Nanobody design against a HicB-like antitoxin domain

The surface this nanobody covers is a group of beta strands, together with a neighboring helix and nearby loop residues. It offers backbone for hydrogen bonding, aromatic and aliphatic side chains, and several charges. The target is a HicB-like antitoxin domain-containing protein from the Microgenomates group. All structures and effects described here are predictions from a model, and none has been checked by experiment.

Target sequence: MSKTPPRLTDKFQIQKKRVILDTMKTNILKYNVIIKKEDKYFVAYVPTLGISDFGKSLEEAKKNVKAAITVHVEGLIKTKSEVPPPDNEDFYISQAEITINKNPKFAY

Starting nanobody: QVQLQESGGGLVQPGGSLRLSCAASGTGFALKVMGWYRQAPGKERELVASISGLLRIKYAESVEGRFTISRDNVKNTLYLQMNSLKPEDTAMYYCRDLVEGSWGQGTQVTVSS

Here is the predicted structure of the unmutated complex.
Amino acid sequence: MSKTPPRLTDKFQIQKKRVILDTMKTNILKYNVIIKKEDKYFVAYVPTLGISDFGKSLEEAKKNVKAAITVHVEGLIKTKSEVPPPDNEDFYISQAEITINKNPKFAY
Amino acid sequence: QVQLQESGGGLVQPGGSLRLSCAASGTGFALKVMGWYRQAPGKERELVASISGLLRIKYAESVEGRFTISRDNVKNTLYLQMNSLKPEDTAMYYCRDLVEGSWGQGTQVTVSS
Repeated sequence: MSKTPPRLTDKFQIQKKRVILDTMKTNILKYNVIIKKEDKYFVAYVPTLGISDFGKSLEEAKKNVKAAITVHVEGLIKTKSEVPPPDNEDFYISQAEITINKNPKFAY
Repeated sequence: QVQLQESGGGLVQPGGSLRLSCAASGTGFALKVMGWYRQAPGKERELVASISGLLRIKYAESVEGRFTISRDNVKNTLYLQMNSLKPEDTAMYYCRDLVEGSWGQGTQVTVSS
């Protein structure tokens, strides 16, 4: 698939377009978030980044951890550090209930 | 895996002060919600204070205004400055990564009236 060459020979207009595109570039990154209730608060954890945050509600914890992800990733970009790749694949968590007839010794 | 070691507990008179420290090893300390928990004899454990990597802080109502949580991300150390201590603050104090569930050995704080 060939792209029609630009008819613009004005270096100023071409340079201006490149600057505008660079300043308007966006990237959408997805990271999985696991949330658990701890006492009366919700703790949100991002396994891929090792980030956590909390809130008084599920939605507040989601909002707060999103802010933490953003600050961290932007910091990595600013320092030219590697950014852990986003979680692009579907991810599912569930619980499995089992019944056993023995008394287990739990690892703590 | 983050390993946590508490210190700074002891015996203090009512109205006194103590500063607890929690040395963390491993990676990612600066990104994590860290907290202090306490458990008094005959009571359930309770969250005393927590702090996020963005320095979002929450205190239990019973300690707000008297305790100050802080972190030093260079030394990977969590702190709890406890002022105006009351006998009701007597408990074993634990440092914890709020994501992980295991308890350390803790540090005892005893406020004798």

Residues are numbered sequentially along each chain, not by an antibody scheme. At the start, the binder's CDR1 lies along target Gly50 to Phe54, CDR2 reaches from Tyr41 and Phe54 to the helix, and CDR3 meets Lys36, Glu38, Val43 and Tyr45. Each candidate is compared with the working design, the best one so far, which is initially the starting nanobody.

R56Y, in CDR2, is expected to hurt. Binder Arg56 forms a salt bridge with target Asp53, hydrogen-bonds to Asn64 and lies against Phe54. Tyrosine has no positive charge to offer the aspartate, which may be why this candidate has no reliable placement on the target.

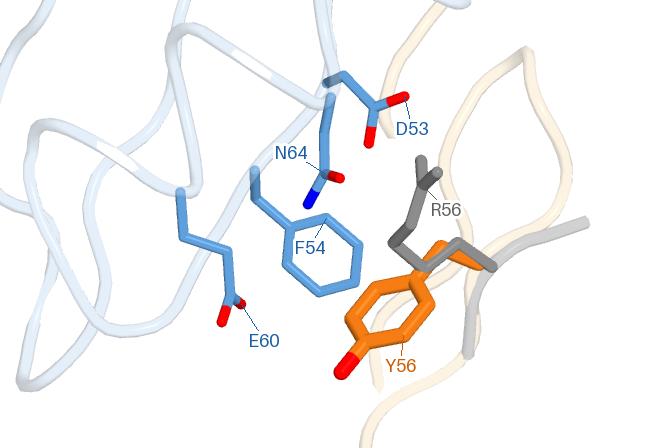
R56Y overlaid on the earlier pose near target Asp53, Phe54 and Asn64, with the old side chain gray, the new one orange and target residues blue. Dashes in these pictures mark polar contacts in a single prediction; a bond that most other predictions lack is treated as absent in the text.

S52R, also in CDR2, is expected to hurt. The binder's small Ser52 sits against target Asp53 and Phe54, and with arginine there the model cannot settle on a complex. A positive charge near Asp53 looks attractive, but the long side chain probably lacks room.

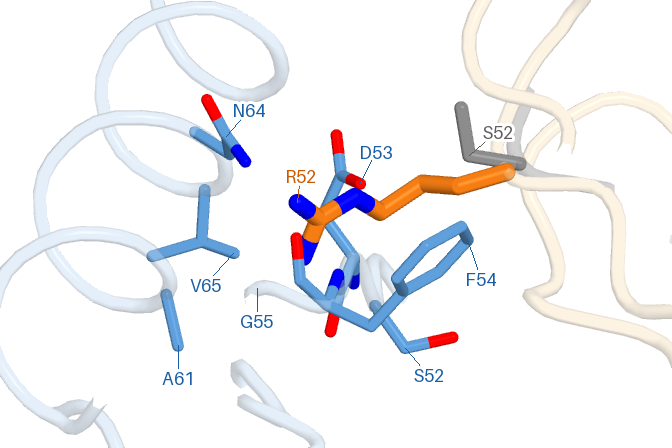
S52R overlaid on the earlier pose, with target Asp53, Phe54, Gly55 and Asn64.

In CDR3, R96Y is expected to hurt. Binder Arg96 pairs with target Glu38 while lying close to the like charge of Lys36. Tyrosine would remove both the repulsion and the salt bridge, and the docking becomes uncertain, suggesting that arginine is useful on balance.

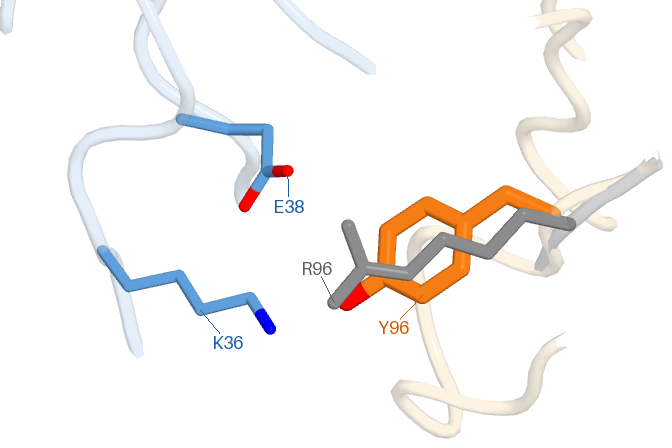
R96Y overlaid on the earlier pose beside target Lys36 and Glu38.

A30S is expected to make little difference. Neither alanine nor serine at this CDR1 position keeps a steady contact with the target, so the added hydroxyl has no evident partner there. The working design keeps Ala30.

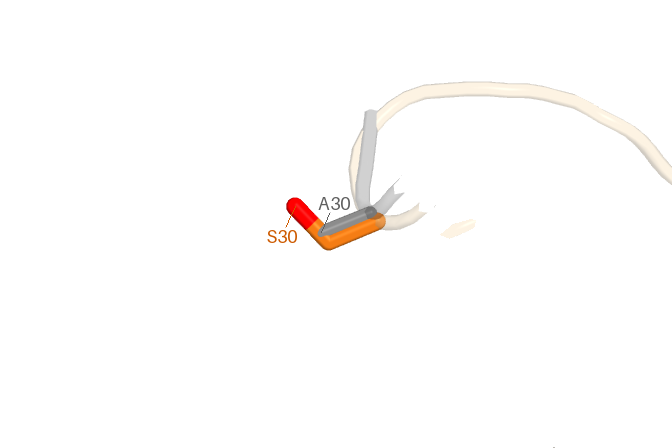
A30S, with no target residue near enough to be drawn.

Further along CDR1, V33Y is expected to hurt. Binder Val33 makes a backbone hydrogen bond to target Ser52 and rests against that residue, Asp53 and Phe54. No dependable arrangement emerges with tyrosine, whose ring is probably too large for a position so near the strand.

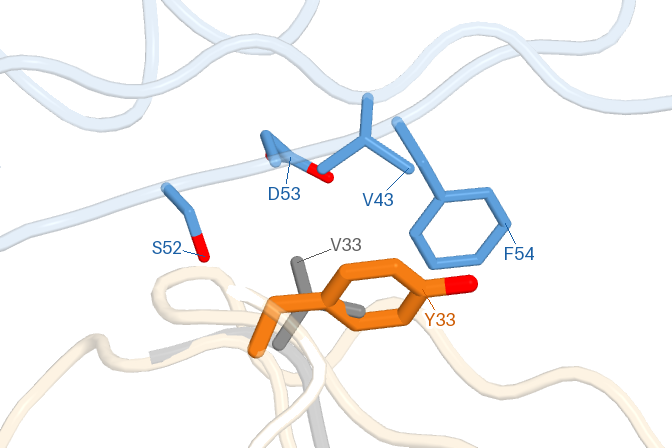
V33Y with target Val43, Ser52, Asp53 and Phe54.

R56Q is expected to hurt, and it leaves the binder's position unresolved. Glutamine could in principle hydrogen-bond to target Asn64, but it is shorter than arginine and cannot form the salt bridge with Asp53. Both neutral replacements fare worse, which points to the charge as a likely contributor.

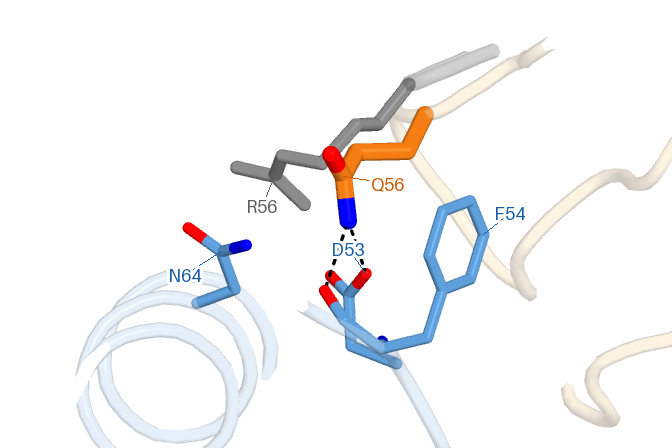
R56Q beside target Asp53, Phe54 and Asn64.

The S52Y candidate is expected to hurt. An aromatic ring might seem a good partner for target Phe54, but no convincing complex replaces the one in which serine touches Asp53 and Phe54. As with arginine, bulk is the likely difficulty.

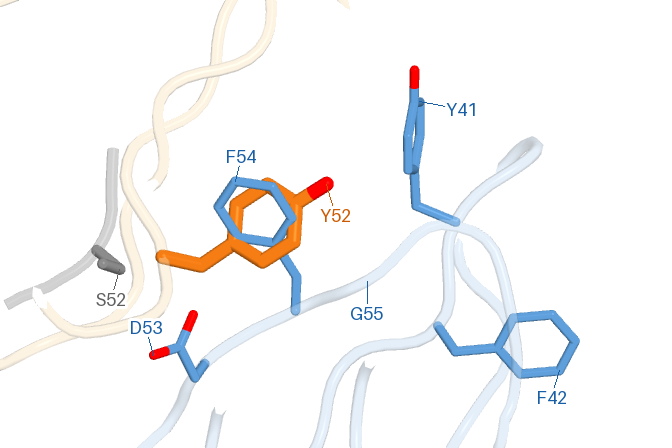
S52Y overlaid on the earlier pose, with target Tyr41, Asp53 and Phe54.

V33Q is expected to hurt. Glutamine brings hydrogen-bonding groups to valine's place against target Ser52, Asp53 and Phe54, yet the binder cannot be placed with confidence. The side chain is slimmer than tyrosine but may still be too long.

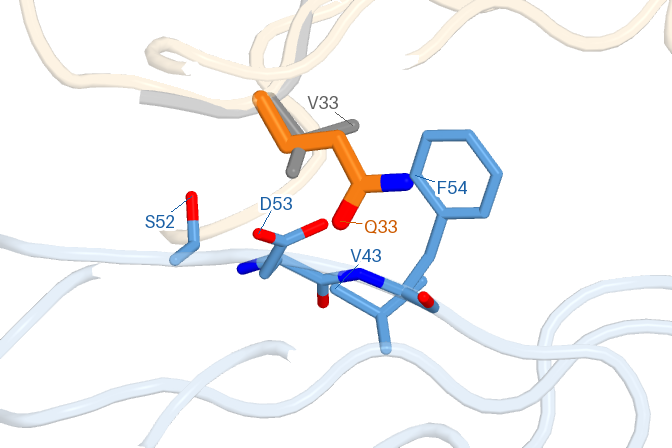
V33Q overlaid on the earlier pose, with target Val43, Ser52, Asp53 and Phe54.

V33S is expected to help. Serine keeps the backbone hydrogen bond to target Ser52 and adds hydrogen bonds to both the backbone and the side chain of that residue. It still touches Ser52 and Phe54, though it no longer rests against Asp53. Elsewhere, binder Leu98 gains contact with Phe54, and Arg96 loses its salt bridge to Glu38. A short side chain with a hydroxyl seems to fit close to the strand and satisfy polar groups that valine's methyls cannot. Ser33 enters the working design.

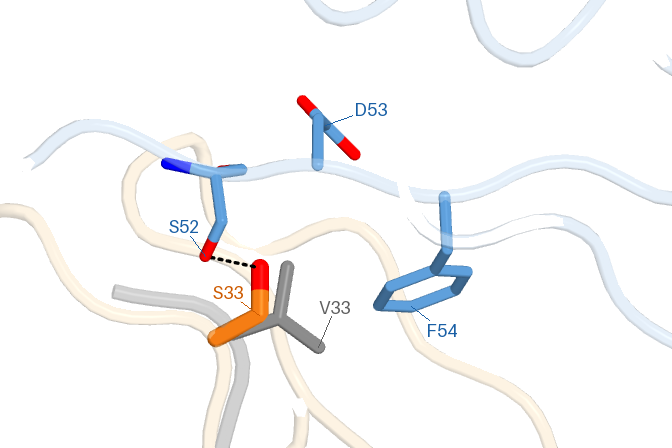
V33S next to target Ser52, Asp53 and Phe54.

I51F, in CDR2, is expected to hurt badly. Binder Ile51 only grazes target Phe54, so its contacts do not explain why the complex becomes uncertain. This position usually points into a nanobody's core, and a larger ring might disturb the support for the loop.

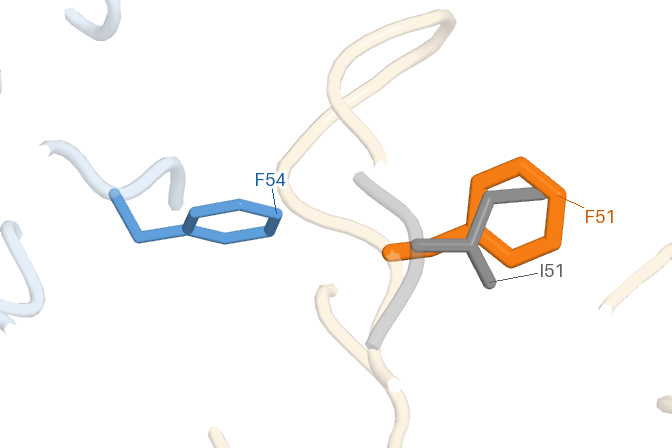
I51F overlaid on the earlier pose near target Phe54.

Next door, S50L is expected to help. Binder Ser50 touches only target Phe54, whereas leucine reaches both Phe54 and Tyr41, plausibly filling a nonpolar space between the two rings. Framework Leu47 also comes against Tyr41 and the salt bridge from Arg96 to Glu38 returns, while Leu98 loses its contact with Phe54. The working design now carries V33S+S50L.

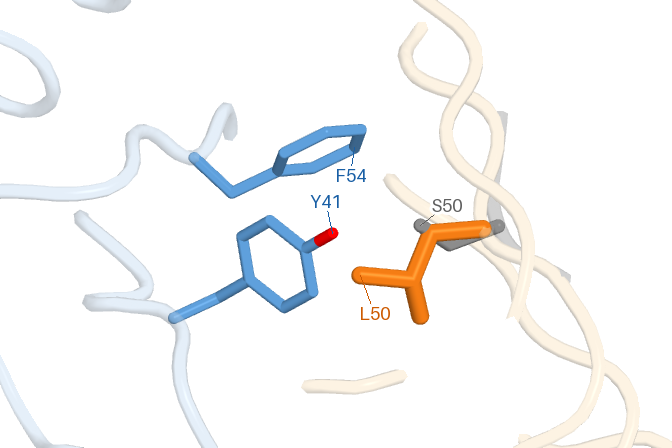
S50L with target Tyr41 and Phe54.

S52Q is expected to hurt severely. Replacing the binder serine that lies against target Asp53 and Phe54 again leaves no trustworthy docking. Charged, aromatic and neutral polar replacements have all fared worse, and their shared feature, greater size, is the simplest explanation.

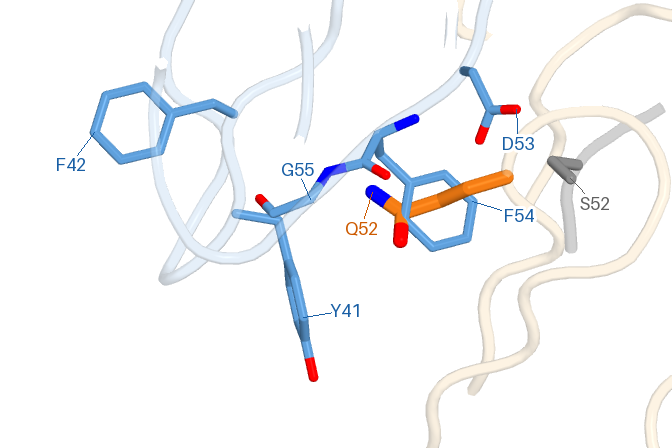
S52Q overlaid on the earlier pose, with target Tyr41, Asp53 and Phe54.

L50T is expected to hurt a great deal. Binder Leu50 spans target Tyr41 and Phe54, and with threonine the model finds no clear way to seat the nanobody. Like the original serine, threonine is short and polar, so it probably cannot cover both rings.

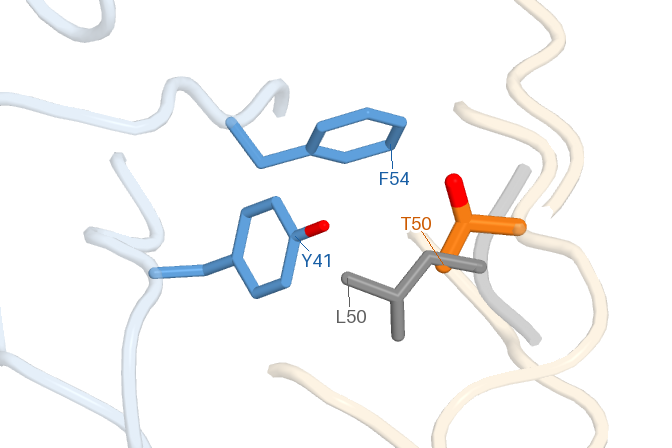
L50T with target Tyr41 and Phe54.

S33K is expected to hurt greatly. In the working design, binder Ser33 hydrogen-bonds to target Ser52 and to the backbone of Asp53, and touches Phe54. Lysine gives no stable prediction of the complex. It removes the hydroxyl and probably crowds the strand, despite the acidic residue nearby.

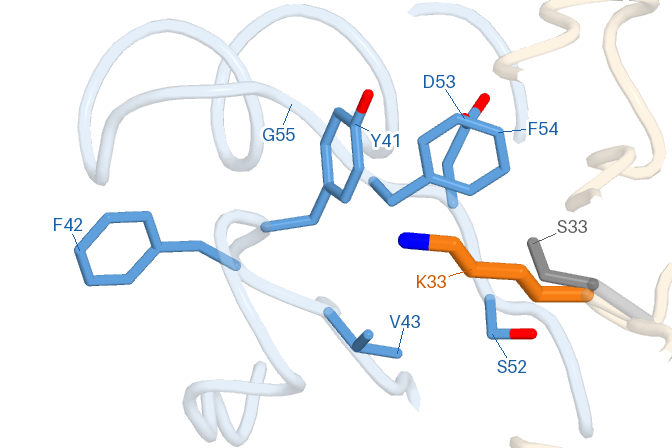
S33K overlaid on the earlier pose, with target Val43, Ser52, Asp53 and Phe54.

Tried again with Ser33 and Leu50 present, R96Y is expected to hurt badly. Tyrosine lies against target Glu38 and hydrogen-bonds to it, replacing the salt bridge and removing the like charge near Lys36. However, binder Tyr37 loses its own hydrogen bond to Glu38, Val99 loses its backbone hydrogen bond to Lys36, and Ser33 fits less closely against target Ser52. The ring appears to gain its bond at its neighbors' expense.

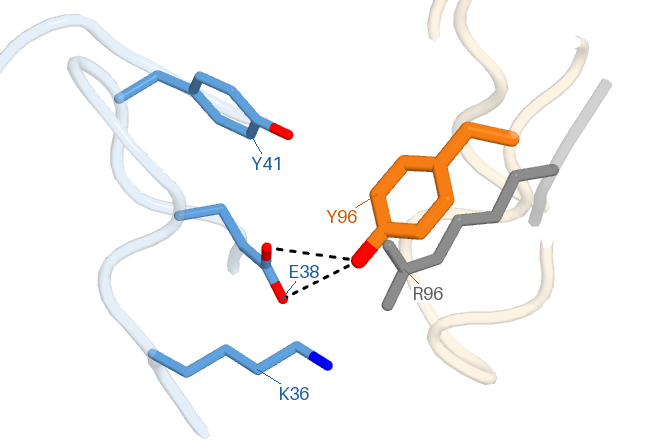
R96Y with target Lys36, Glu38 and Tyr41.

In CDR1, L31Y is expected to hurt substantially. Binder Leu31 nestles against target Gly50, Ile51 and His72, and its backbone hydrogen-bonds to the backbone of Ser52. Tyrosine keeps Ile51 and His72 but loses Gly50 and the backbone bond, and binder Ser33 loses contact with Phe54. The larger ring probably pushes the loop out of line with the strand.

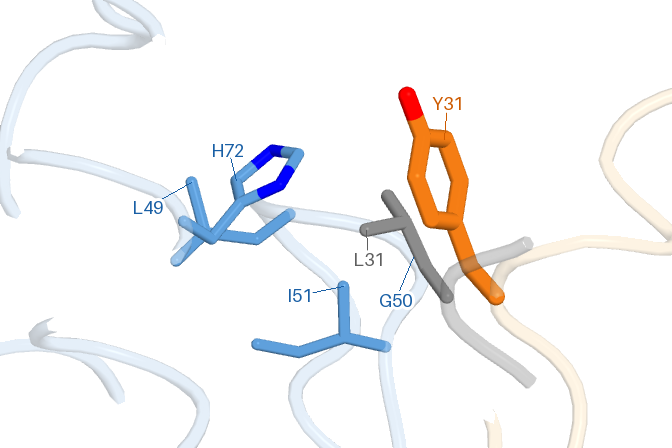
L31Y among target Leu49, Gly50, Ile51 and His72.

V99F, in CDR3, is expected to help. Valine's side chain touches only target Tyr45, while phenylalanine extends over Ile34, Lys36, Val43 and Tyr45 and retains the backbone hydrogen bond to Lys36. Binder Leu98 gives up its own backbone bond to Lys36 but regains contact with Phe54. This broad, largely nonpolar patch, which can include the hydrocarbon part of the lysine, seems to reward a large flat side chain. The working design becomes V33S+S50L+V99F.

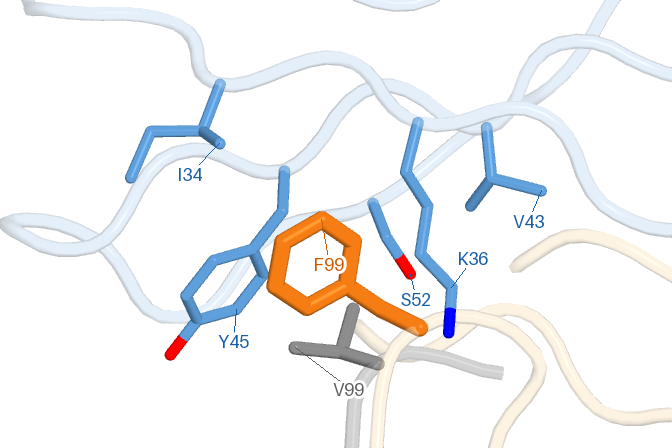
V99F with target Ile34, Lys36, Val43 and Tyr45.

L31V is expected to hurt. Valine preserves leucine's backbone bond to target Ser52 and its contact with Ile51, but no longer reaches His72 on the helix. Binder Leu47 also loses contact with target Asp39. Taken with the tyrosine result, this suggests that leucine is long enough to reach the helix without displacing the loop.

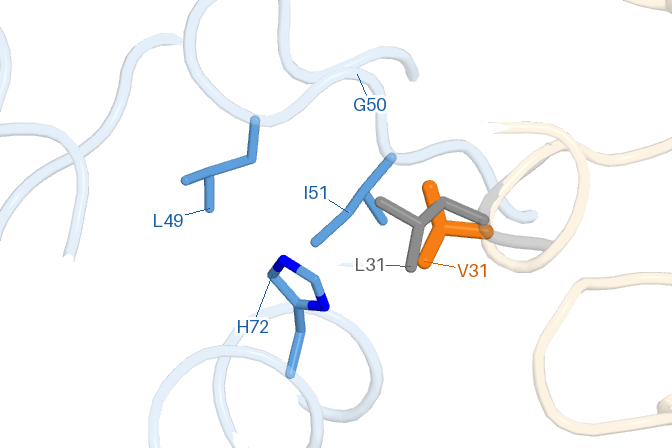
L31V among target Leu49, Gly50, Ile51 and His72.

S33I is expected to hurt sharply, and the binder's placement becomes doubtful. Isoleucine cannot supply the side-chain hydrogen bonding that serine offers target Ser52, and it adds branched bulk near Phe54. This fits the other results here: serine improves on valine, while every larger residue tried fares worse than the one it replaces.

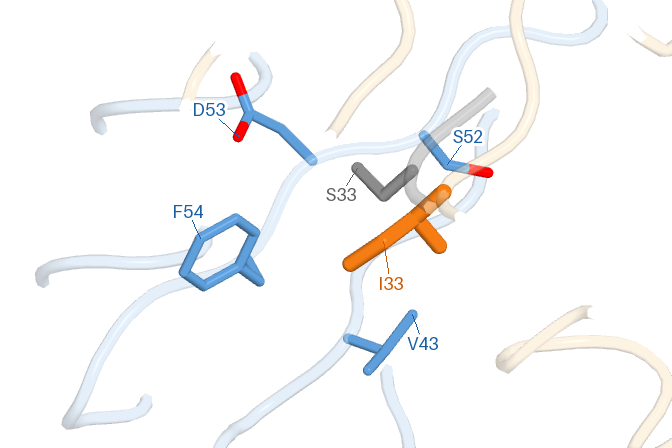
S33I with target Val43, Ser52, Asp53 and Phe54.

The best design overall is V33S+S50L+V99F. It is predicted to be far better than the starting nanobody, although the modelled interface is only moderately certain.

Final nanobody: QVQLQESGGGLVQPGGSLRLSCAASGTGFALKSMGWYRQAPGKERELVALISGLLRIKYAESVEGRFTISRDNVKNTLYLQMNSLKPEDTAMYYCRDLFEGSWGQGTQVTVSS

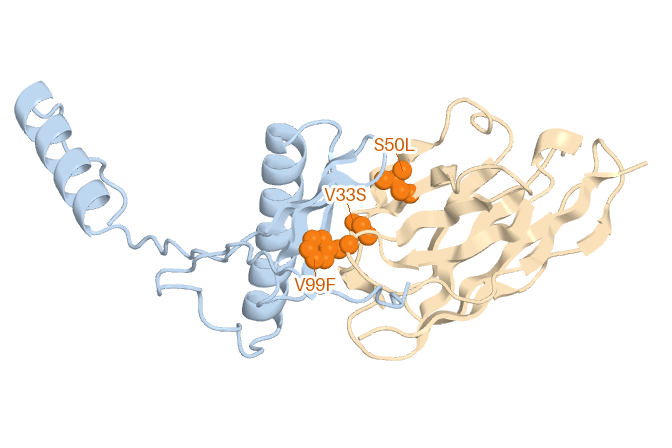
The whole final complex, with the target pale blue, the binder pale orange and side chains that differ from the start as orange spheres.

On this target, the predictions favor a close fit along the strand from Ile51 to Phe54. Binder position 31 does best with leucine, which reaches target Ile51 and His72 while its backbone pairs with Ser52. Position 33 favors a small hydroxyl side chain that hydrogen-bonds to that same target serine, and binder position 52 favors staying small against Phe54.

Beside that strand, the predictions favor nonpolar coverage: leucine at binder position 50 across target Tyr41 and Phe54, and phenylalanine at 99 over Ile34, Lys36, Val43 and Tyr45. Arginine is preferred at 56 and 96, opposite target Asp53 and Glu38. Binder Tyr37, Leu47, Leu54, Lys58 and Leu98 also contact the target, with Leu54 against the helix at Ala67, Ala68 and Val71, but they are never varied, so their preferences are unknown.

The predictions argue against larger side chains at binder positions 33 and 52, an aromatic ring at 31 or 51, a shorter residue at 31, a short polar one at 50, and the neutral replacements tried for either arginine.